The target is a NADAR domain-containing protein.

Target sequence: MTPPSPDTIYFYAQTDPYAEFSNFAPYGVCFEDIWWPTVEHYFQAMKFHDAAYRTRIRRCQKPKDAKALGMTRKIPLRADWEEVKDDIMYAAVLCKFRTHGAPRQLLLGTGDAPLVENAPMDAYWGCGPDGLGLNKLGRILMRVRGELAEDAAALNR

Starting minibinder sequence: MKVKITKKERKLILLLLVAIFRGIADNADEDEDIDDIKEFMKENGLENLWFKLRKVDVDDEYTEVDLKQIELLAEAFEKFLKAVAKELKKQ

Here is the predicted structure of the unmutated complex.
């Protein structure tokens, strides 16, 4: 009898224990000596090249307000946004989990379990309404988990 | 108030949730009314209702749900239909 595969872990912003995986969680990231309050702040700001608008997004108290500013149609998106958005998300998420020990330990503790963002209203980043979404955020988290495990193994050698 | 719903009612409720979620997923970031419906569903636990009902064993005849969540789903569906009607008027 073969051992069962690890059960899939579904994470979403409303529920413990994996609230820390949310881009809205209050784990800041630093890029080019600039501190961003959450991954969401950084991701939304990187949609634009305009430095003043990026600063306006960065200064939002709540990530939902940063998201609202990032969804504007009044300022042009960077021309390459659709080509770079996955890489920007990956870099921000990697930075978050490298920077903050508690979410890092939680992520490493998921072992080899598949990770799915249980966002039925988001078919790109999450599972989508029928579970057939691309789950790009879950895929990024699993990639980052592997890199963090490799970092830890290298330090113990 | 907790109520018991049948297997057939569970399937119907899931279908309605998926229809609204599909409309939101396909139109998010493009329509302010759709974004408001998305927030309404998050704030009122309708994603959690969807998750709960998807996990129920297909052979279970009854599922216990909060009647308030059913009422909130009806409200979400009304909002969704109003958003669709508003968009059709622009044509």
């Amino acid at each position: 009898m073969t051992p069962p595969s690890p059960d899939t872990i579904y994470f979403y912003a409303q529920t413990d224990p994996y609230a820390e995986f949310s881009n809205f969680a209050p784990y800041g990231v630093c890029f080019e000596d600039i501190w961003w309050p959450t991954v969401e702040h950084y991701f939304q700001a990187m949609k634009f090249h305009d430095a003043a608008y990026r600063t306006r997004i960065r200064r939002c108290q709540k990530p939902k307000d940063a998201k609202a500013l990032g969804m504007t149609r009044k300022i042009p998106l960077r021309a390459d946004w659709e080509e770079v958005k996955d890489d920007i998300m990956y870099a921000a998420v990697l930075c978050k989990f490298r920077t903050h020990g508690a979410p890092r330990q939680l992520l490493l503790g998921t072992g080899d379990a598949p990770l799915v963002e249980n966002a039925p209203m988001d078919a790109y980043w999450g599972c989508g309404p029928d579970g057939l979404g691309l789950n790009k955020l879950g895929r990024i988290l699993m990639r980052v988990r592997g890199e963090l495990a490799e970092d830890a193994a290298a330090l113990n050698r | 108030m907790k109520v018991k719903i049948t297997k057939k009612e569970r399937k119907l409720i899931l279908l309605l949730l998926v229809a609204i979620f599909r409309g939101i997923a396909d139109n998010a970031d493009e329509d302010e009314d759709i974004d408001d419906i998305k927030e309404f569903m998050k704030e009122n636990g309708l994603e959690n209702l969807w998750f709960k009902l998807r996990k129920v064993d297909v052979d279970d005849e009854y599922t216990e749900v909060d009647l308030k969540q059913i009422e909130l789903l009806a409200e979400a569906f009304e909002k969704f239909l109003k958003a669709v009607a508003k968009e059709l008027k622009k044509q």

All structures and outcomes described here are computed predictions, and none has been tested in the laboratory.

## Arg22Val

The first variant carries Arg22Val in helix 1 of the binder and is predicted to diminish binding. A long, positively charged side chain gives way to a short, branched one. Neither the starting design nor the variant can be placed reliably on the target, so no contact explains the difference. The starting design remains the parent sequence, on which the next swap is made.

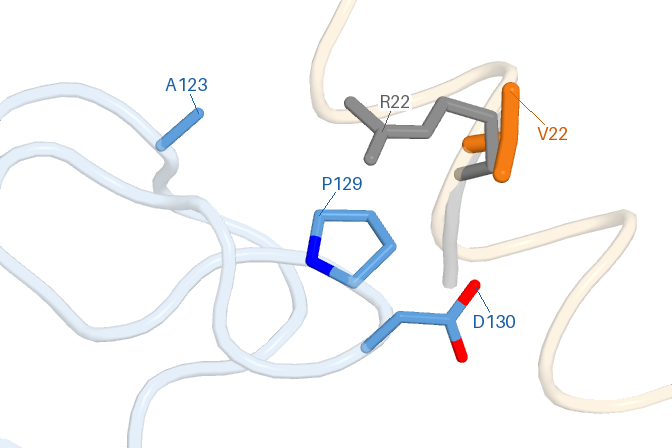
Arg22Val near target Ala123, Pro129 and Asp130, with the old side chain in gray, the new one in orange and target residues in blue. Throughout, dashed lines are the polar contacts of just the one model drawn; only those that persist from model to model count as bonds in the text.

## Phe51Gln

With Phe51Gln in helix 3, predicted binding is reduced. The swap trades an aromatic ring for a polar amide, but the binder's position is uncertain with either residue, leaving the cause open. Phe51 stays.

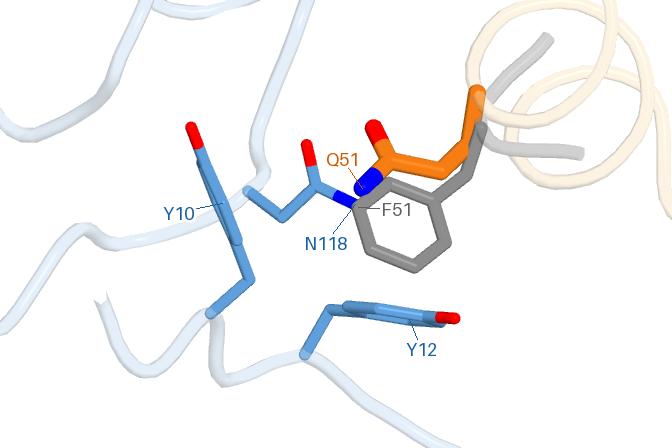
Phe51Gln with target Tyr10, Tyr12 and Asn118.

## Val18Ile and Asp29Glu

Combining Val18Ile in helix 1 with Asp29Glu in a loop is expected to enhance affinity. For the first time, the binder adopts a well-defined position. Ile18 rests against target Pro129, while Glu29 lies on target Met71 and forms a backbone hydrogen bond with target Arg73. Each swap adds a carbon without changing chemical character, and the extra reach may help, though their contributions cannot be separated. This variant becomes the parent sequence.

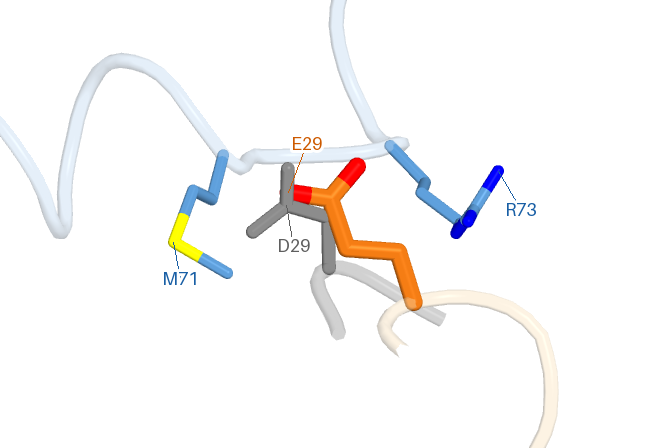
Asp29Glu with target Met71 and Arg73.

## Phe21Met, Ile24Val and Trp50Gln

The variant bearing Phe21Met and Ile24Val in helix 1 and Trp50Gln in helix 3 is expected to be a much weaker binder. In the parent, Phe21 covers target Pro120, Met121 and Pro129, Ile24 meets Met121, and Trp50 lies against both prolines. The variant has no dependable placement. Prolines pair well with aromatic faces, so removing two aromatic side chains from this nonpolar patch is a plausible cause, although no swap is isolated. All three are discarded.

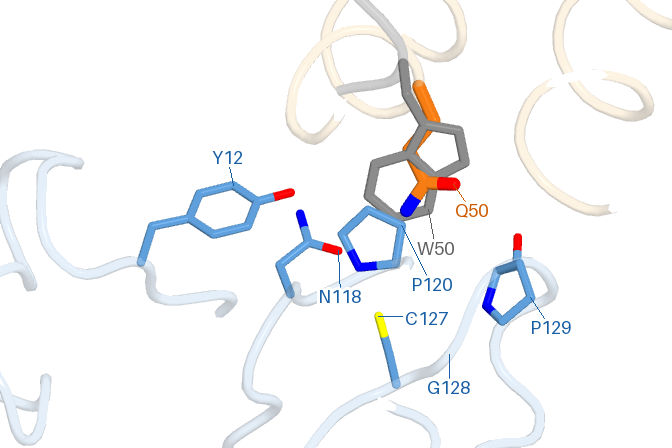
Trp50Gln overlaid on the parent's pose, with target Tyr12, Asn118, Pro120 and Pro129.

## Lys42Gln

Predicted binding is improved by Lys42Gln in helix 2. The lysine touches target Met121 but sits close to another positive charge, target Lys67. Glutamine keeps the Met121 contact and adds a hydrogen bond to target Tyr12, so the gain probably reflects both relieved repulsion and a new polar partner. Elsewhere, binder Leu14 and Ile18 reach target Met1 and binder Phe51 reaches target Pro4, while binder Met41 leaves Met121. Gln42 joins the parent sequence.

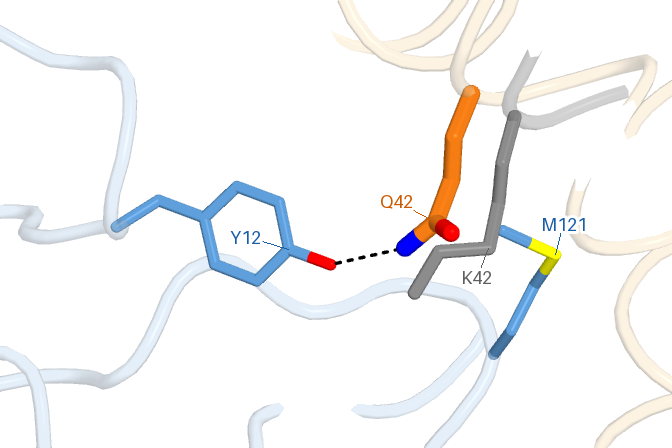
Lys42Gln with target Tyr12 and Met121.

## Gln42Glu, Phe51Gln and Arg54Lys

Gln42Glu in helix 2, made with Phe51Gln and Arg54Lys in helix 3, is expected to reduce affinity. Glu42 stays on target Met121 but loses the hydrogen bond to Tyr12. Gln51 replaces the ring's packing against target Pro4, Tyr10 and Asn118 with a hydrogen bond to Asn118. Lys54 only grazes Asn118, whereas arginine lies on target Met1 and Pro4 and bonds to the Thr2 backbone.

Binder Ile18 and Phe21 also slip off target Pro129. These losses apparently outweigh the gains, which include a salt bridge from binder Glu43 to target Lys64. The blame cannot be assigned to one swap, though Phe51Gln is also unfavorable alone in the starting design. The parent is retained.

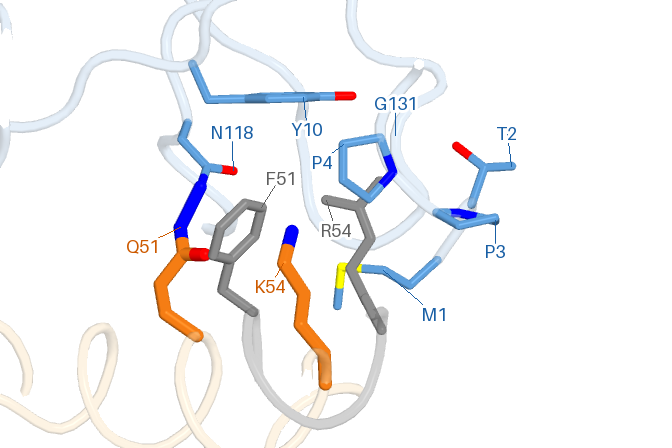
Arg54Lys and Phe51Gln with target Met1, Thr2, Pro4, Tyr10 and Asn118.

## Gln42Tyr and Glu47Met

Pairing Gln42Tyr in helix 2 with Glu47Met in helix 3 is predicted to diminish binding sharply. Both original residues hydrogen-bond to target Tyr12 and touch Met121, and Glu47 also packs against Tyr12 and Pro120. After the swaps, the binder's position is unresolved. A bulky ring may crowd this site, or methionine may leave the Tyr12 hydroxyl short of a polar partner. Neither swap is kept.

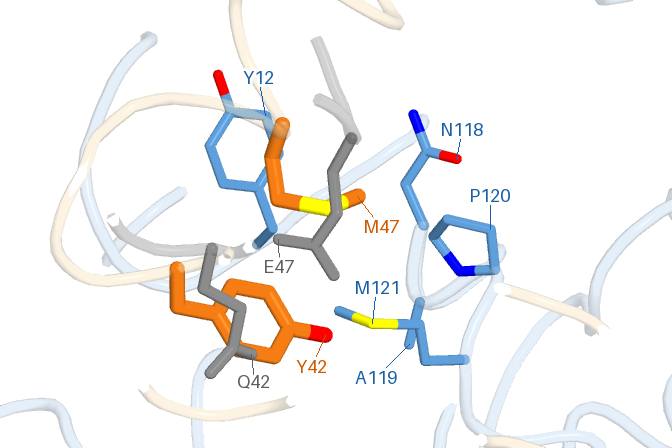
Glu47Met and Gln42Tyr with target Tyr12, Pro120 and Met121.

## Ile24Thr

Ile24Thr alone, in helix 1, is expected to give a far weaker binder. Isoleucine makes a nonpolar contact with target Met121, whereas the threonine variant cannot be placed with confidence. Threonine retains the branching but introduces a hydroxyl, which probably suits neither the methionine nor the binder's own packing. Ile24 remains.

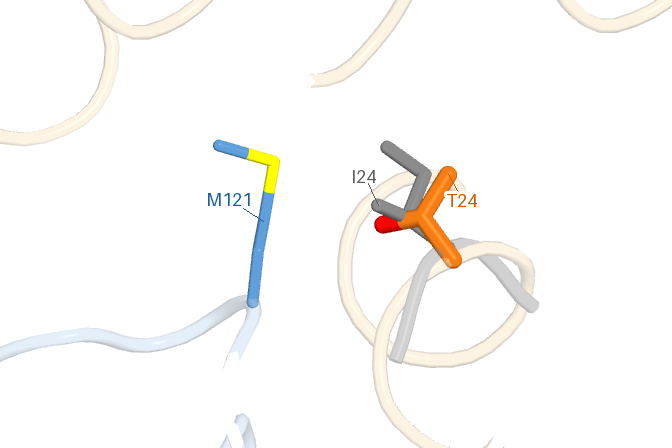
Ile24Thr with target Met121.

## Ala25Leu and Glu47Gln

With Ala25Leu in helix 1 and Glu47Gln in helix 3, predicted binding is essentially unchanged. Alanine sits against target Met121, while the larger leucine merely skims Met121, Asp122, Ala123 and Pro129. Gln47 still packs against target Tyr12 and Pro120, but neither it nor binder Gln42 now hydrogen-bonds to Tyr12. Those bonds therefore seem dispensable in this combination, and their loss alone is unlikely to explain the result of Gln42Tyr with Glu47Met. The parent sequence stands.

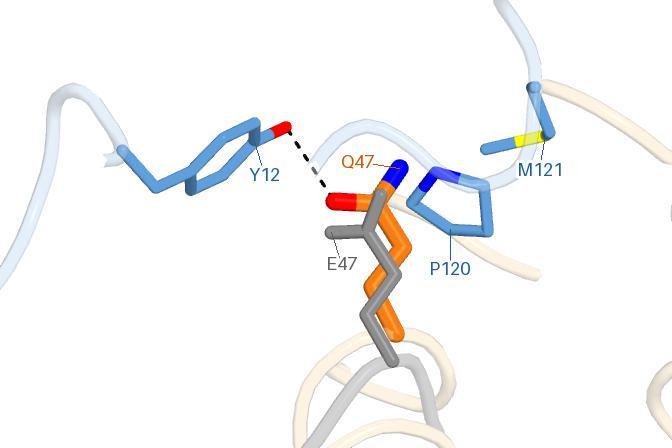
Glu47Gln with target Tyr12, Pro120 and Met121.

## Ile24Val, Asp35Ala and Arg54Lys

Ile24Val in helix 1, Asp35Ala in helix 2 and Arg54Lys in helix 3 together leave predicted affinity about level. Valine preserves the contact with target Met121, suggesting that threonine's problem is polarity rather than size. Ala35 gives up a salt bridge to target Arg73 and only brushes Met71, and Lys54 loses arginine's hold on the target's N-terminus. New packing of binder Glu32 on Arg73 and binder Met41 on Met121 may compensate. The swaps are not carried forward.

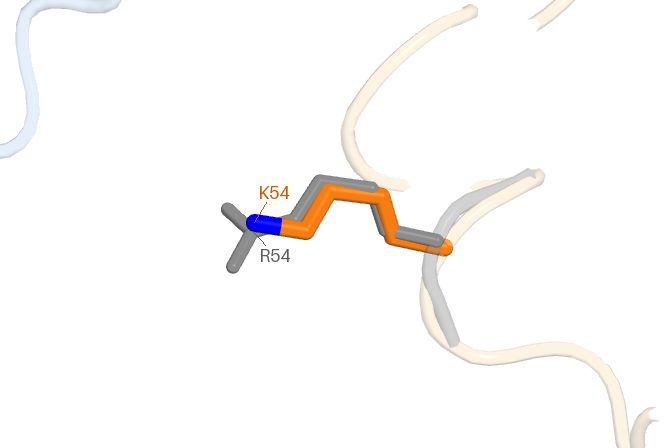
Arg54Lys with the parent overlaid on the variant's pose, and no target residue near enough to draw.

## Asp35Pro

Asp35Pro in helix 2 is expected to reduce affinity. The aspartate forms a salt bridge with target Arg73, and the proline variant has no trustworthy placement. Since the Ala35 variant loses the same bridge at little overall cost, the likelier cause is proline itself, which lacks a backbone NH and can distort a helix. Asp35 is retained.

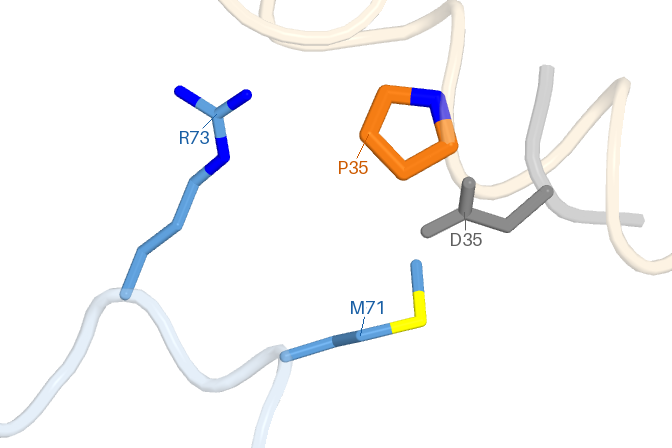
Asp35Pro with target Met71 and Arg73.

## Ile24Val, Lys38Met and Ala76Gly

A variant with Ile24Val in helix 1, Lys38Met in helix 2 and Ala76Gly in helix 4 is predicted to boost binding. Lys38 touches target Met121 but brings its charge close to target Lys67. Methionine, similarly long but neutral, spans target Met71 and Met121. Binder Met41 also regains Met121, and binder Glu43 pairs with target Lys64.

Position 24 keeps its Met121 contact, and position 76 has no lasting contact before or after. Lys38Met is thus the most plausible contributor, echoing Lys42Gln, although it is not tested alone. All three swaps enter the parent sequence.

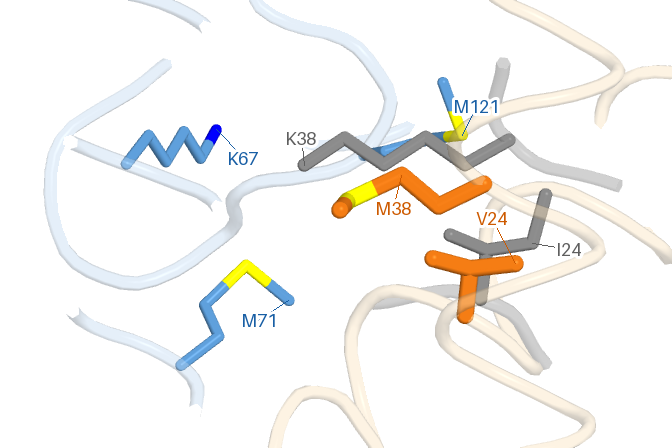
Lys38Met and Ile24Val with target Lys67, Met71 and Met121.

## Val24Ile, Trp50Phe and Glu87Leu

Making Val24Ile in helix 1, Trp50Phe in helix 3 and Glu87Leu in helix 4 is expected to yield a stronger binder. The restored isoleucine meets target Met121, as valine does. Phe50 keeps an aromatic face against target Pro120 and Pro129 but gives up tryptophan's contact with Asn118 and its hydrogen bond to the Pro129 backbone. Position 87 makes no persistent contact with either residue. The contacts do not explain the gain, but they suggest that the smaller ring suffices. This variant is the new parent sequence.

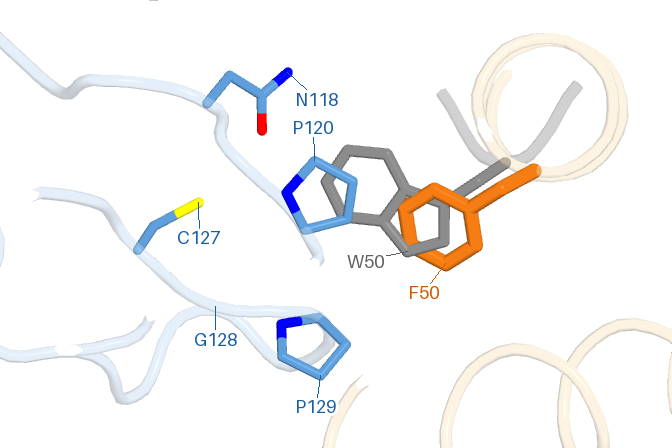
Trp50Phe with target Asn118, Pro120 and Pro129.

## Glu39Phe

With Glu39Phe in helix 2, predicted binding is improved. Glutamate has no stable partner on the target, whereas phenylalanine lies across Lys67, Ala68 and Met71 of a target helix. The ring probably extends the nonpolar interface, since the hydrocarbon stem of lysine offers a packing surface alongside alanine and methionine. Phe39 is carried forward.

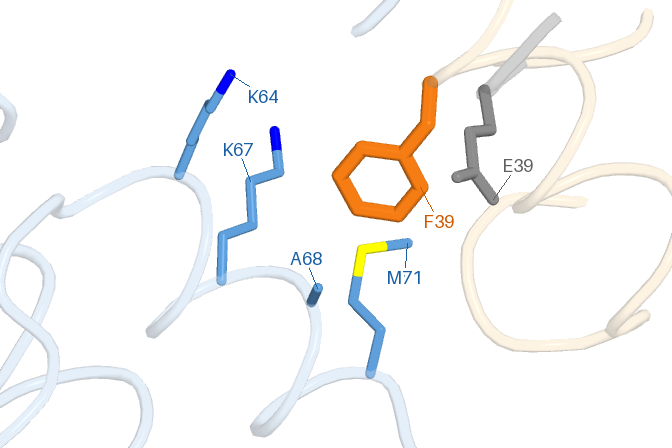
Glu39Phe with target Lys64, Lys67, Ala68 and Met71.

## Ala25Gly

Ala25Gly in helix 1 is predicted to diminish binding. Alanine's methyl group rests on target Met121, which glycine scarcely reaches. Binder Ile18 and Phe50 pick up contact with target Pro129, but not enough to compensate. Because the Leu25 variant holds level despite similarly light contact, glycine's tendency to loosen helices may matter as much as the lost packing. Ala25 stays.

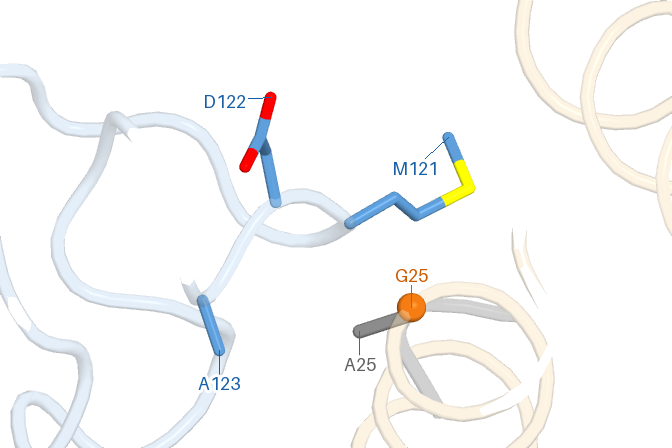
Ala25Gly with target Met121, Asp122 and Ala123.

## Val3Ile, Ile5Val and Lys52Ala

Val3Ile and Ile5Val in strand 1, combined with Lys52Ala in helix 3, are expected to reduce affinity greatly. None of these positions consistently touches the target before or after, so their contacts offer no explanation. An effect on the binder's own fold is possible. The swaps are dropped.

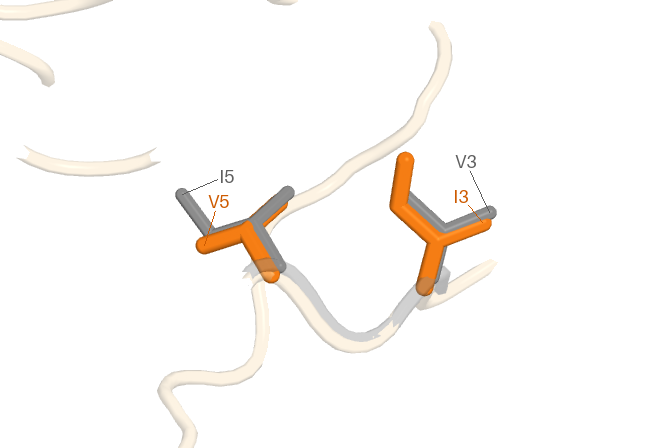
Val3Ile and Ile5Val, with no target residue near enough to draw.

## What the predictions favor

The best design overall is the Glu39Phe variant, which has a confidently modelled interface and is expected to bind far more strongly than the starting design. It carries Val18Ile, Asp29Glu, Lys38Met, Glu39Phe, Lys42Gln, Trp50Phe, Ala76Gly and Glu87Leu.

Final sequence: MKVKITKKERKLILLLLIAIFRGIADNAEEDEDIDDIMFFMQENGLENLFFKLRKVDVDDEYTEVDLKQIELLAEGFEKFLKAVAKLLKKQ

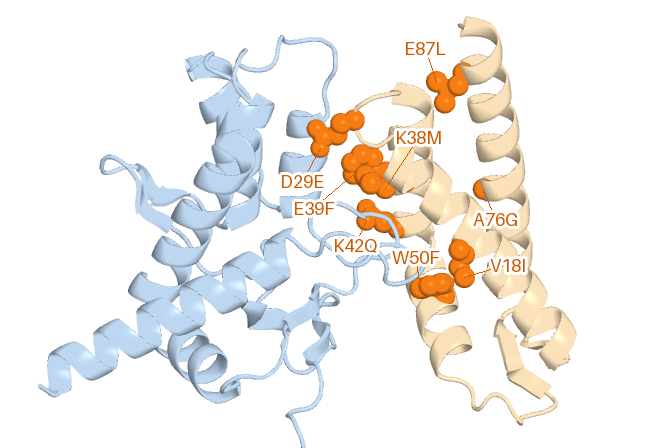
The final complex, with the target in pale blue, the binder in pale orange and side chains that differ from the start as orange spheres.

The predictions favor a largely nonpolar surface around target Pro120, Met121 and Pro129. Binder Phe21, Ile24, Ala25, Met38 and Met41 surround Met121, while Phe21, Phe50 and Phe51 present aromatic rings to Pro120. Position 24 suits isoleucine or valine, and position 50 phenylalanine or tryptophan. Met38 and Phe39 extend this surface onto the target helix bearing Lys67 and Met71.

Polar side chains suit the margins. Binder Gln42 and Glu47 both lie against target Met121, and Glu47 hydrogen-bonds to Tyr12. Salt bridges join binder Arg22 to target Asp130, binder Glu29 to target Lys47, and binder Glu43 to target Lys64. Backbone hydrogen bonds link binder Glu29 and Glu30 to target Arg73, and binder Arg54 to target Pro129.

The predictions disfavor lysine at binder positions 38 and 42, near target Lys67, and polar replacements at 24 and 51. They also argue against glycine at 25, proline at 35, and the pairing of Tyr42 with Met47. Even conservative swaps away from the interface warrant caution, since a combination that includes them can sharply reduce predicted binding.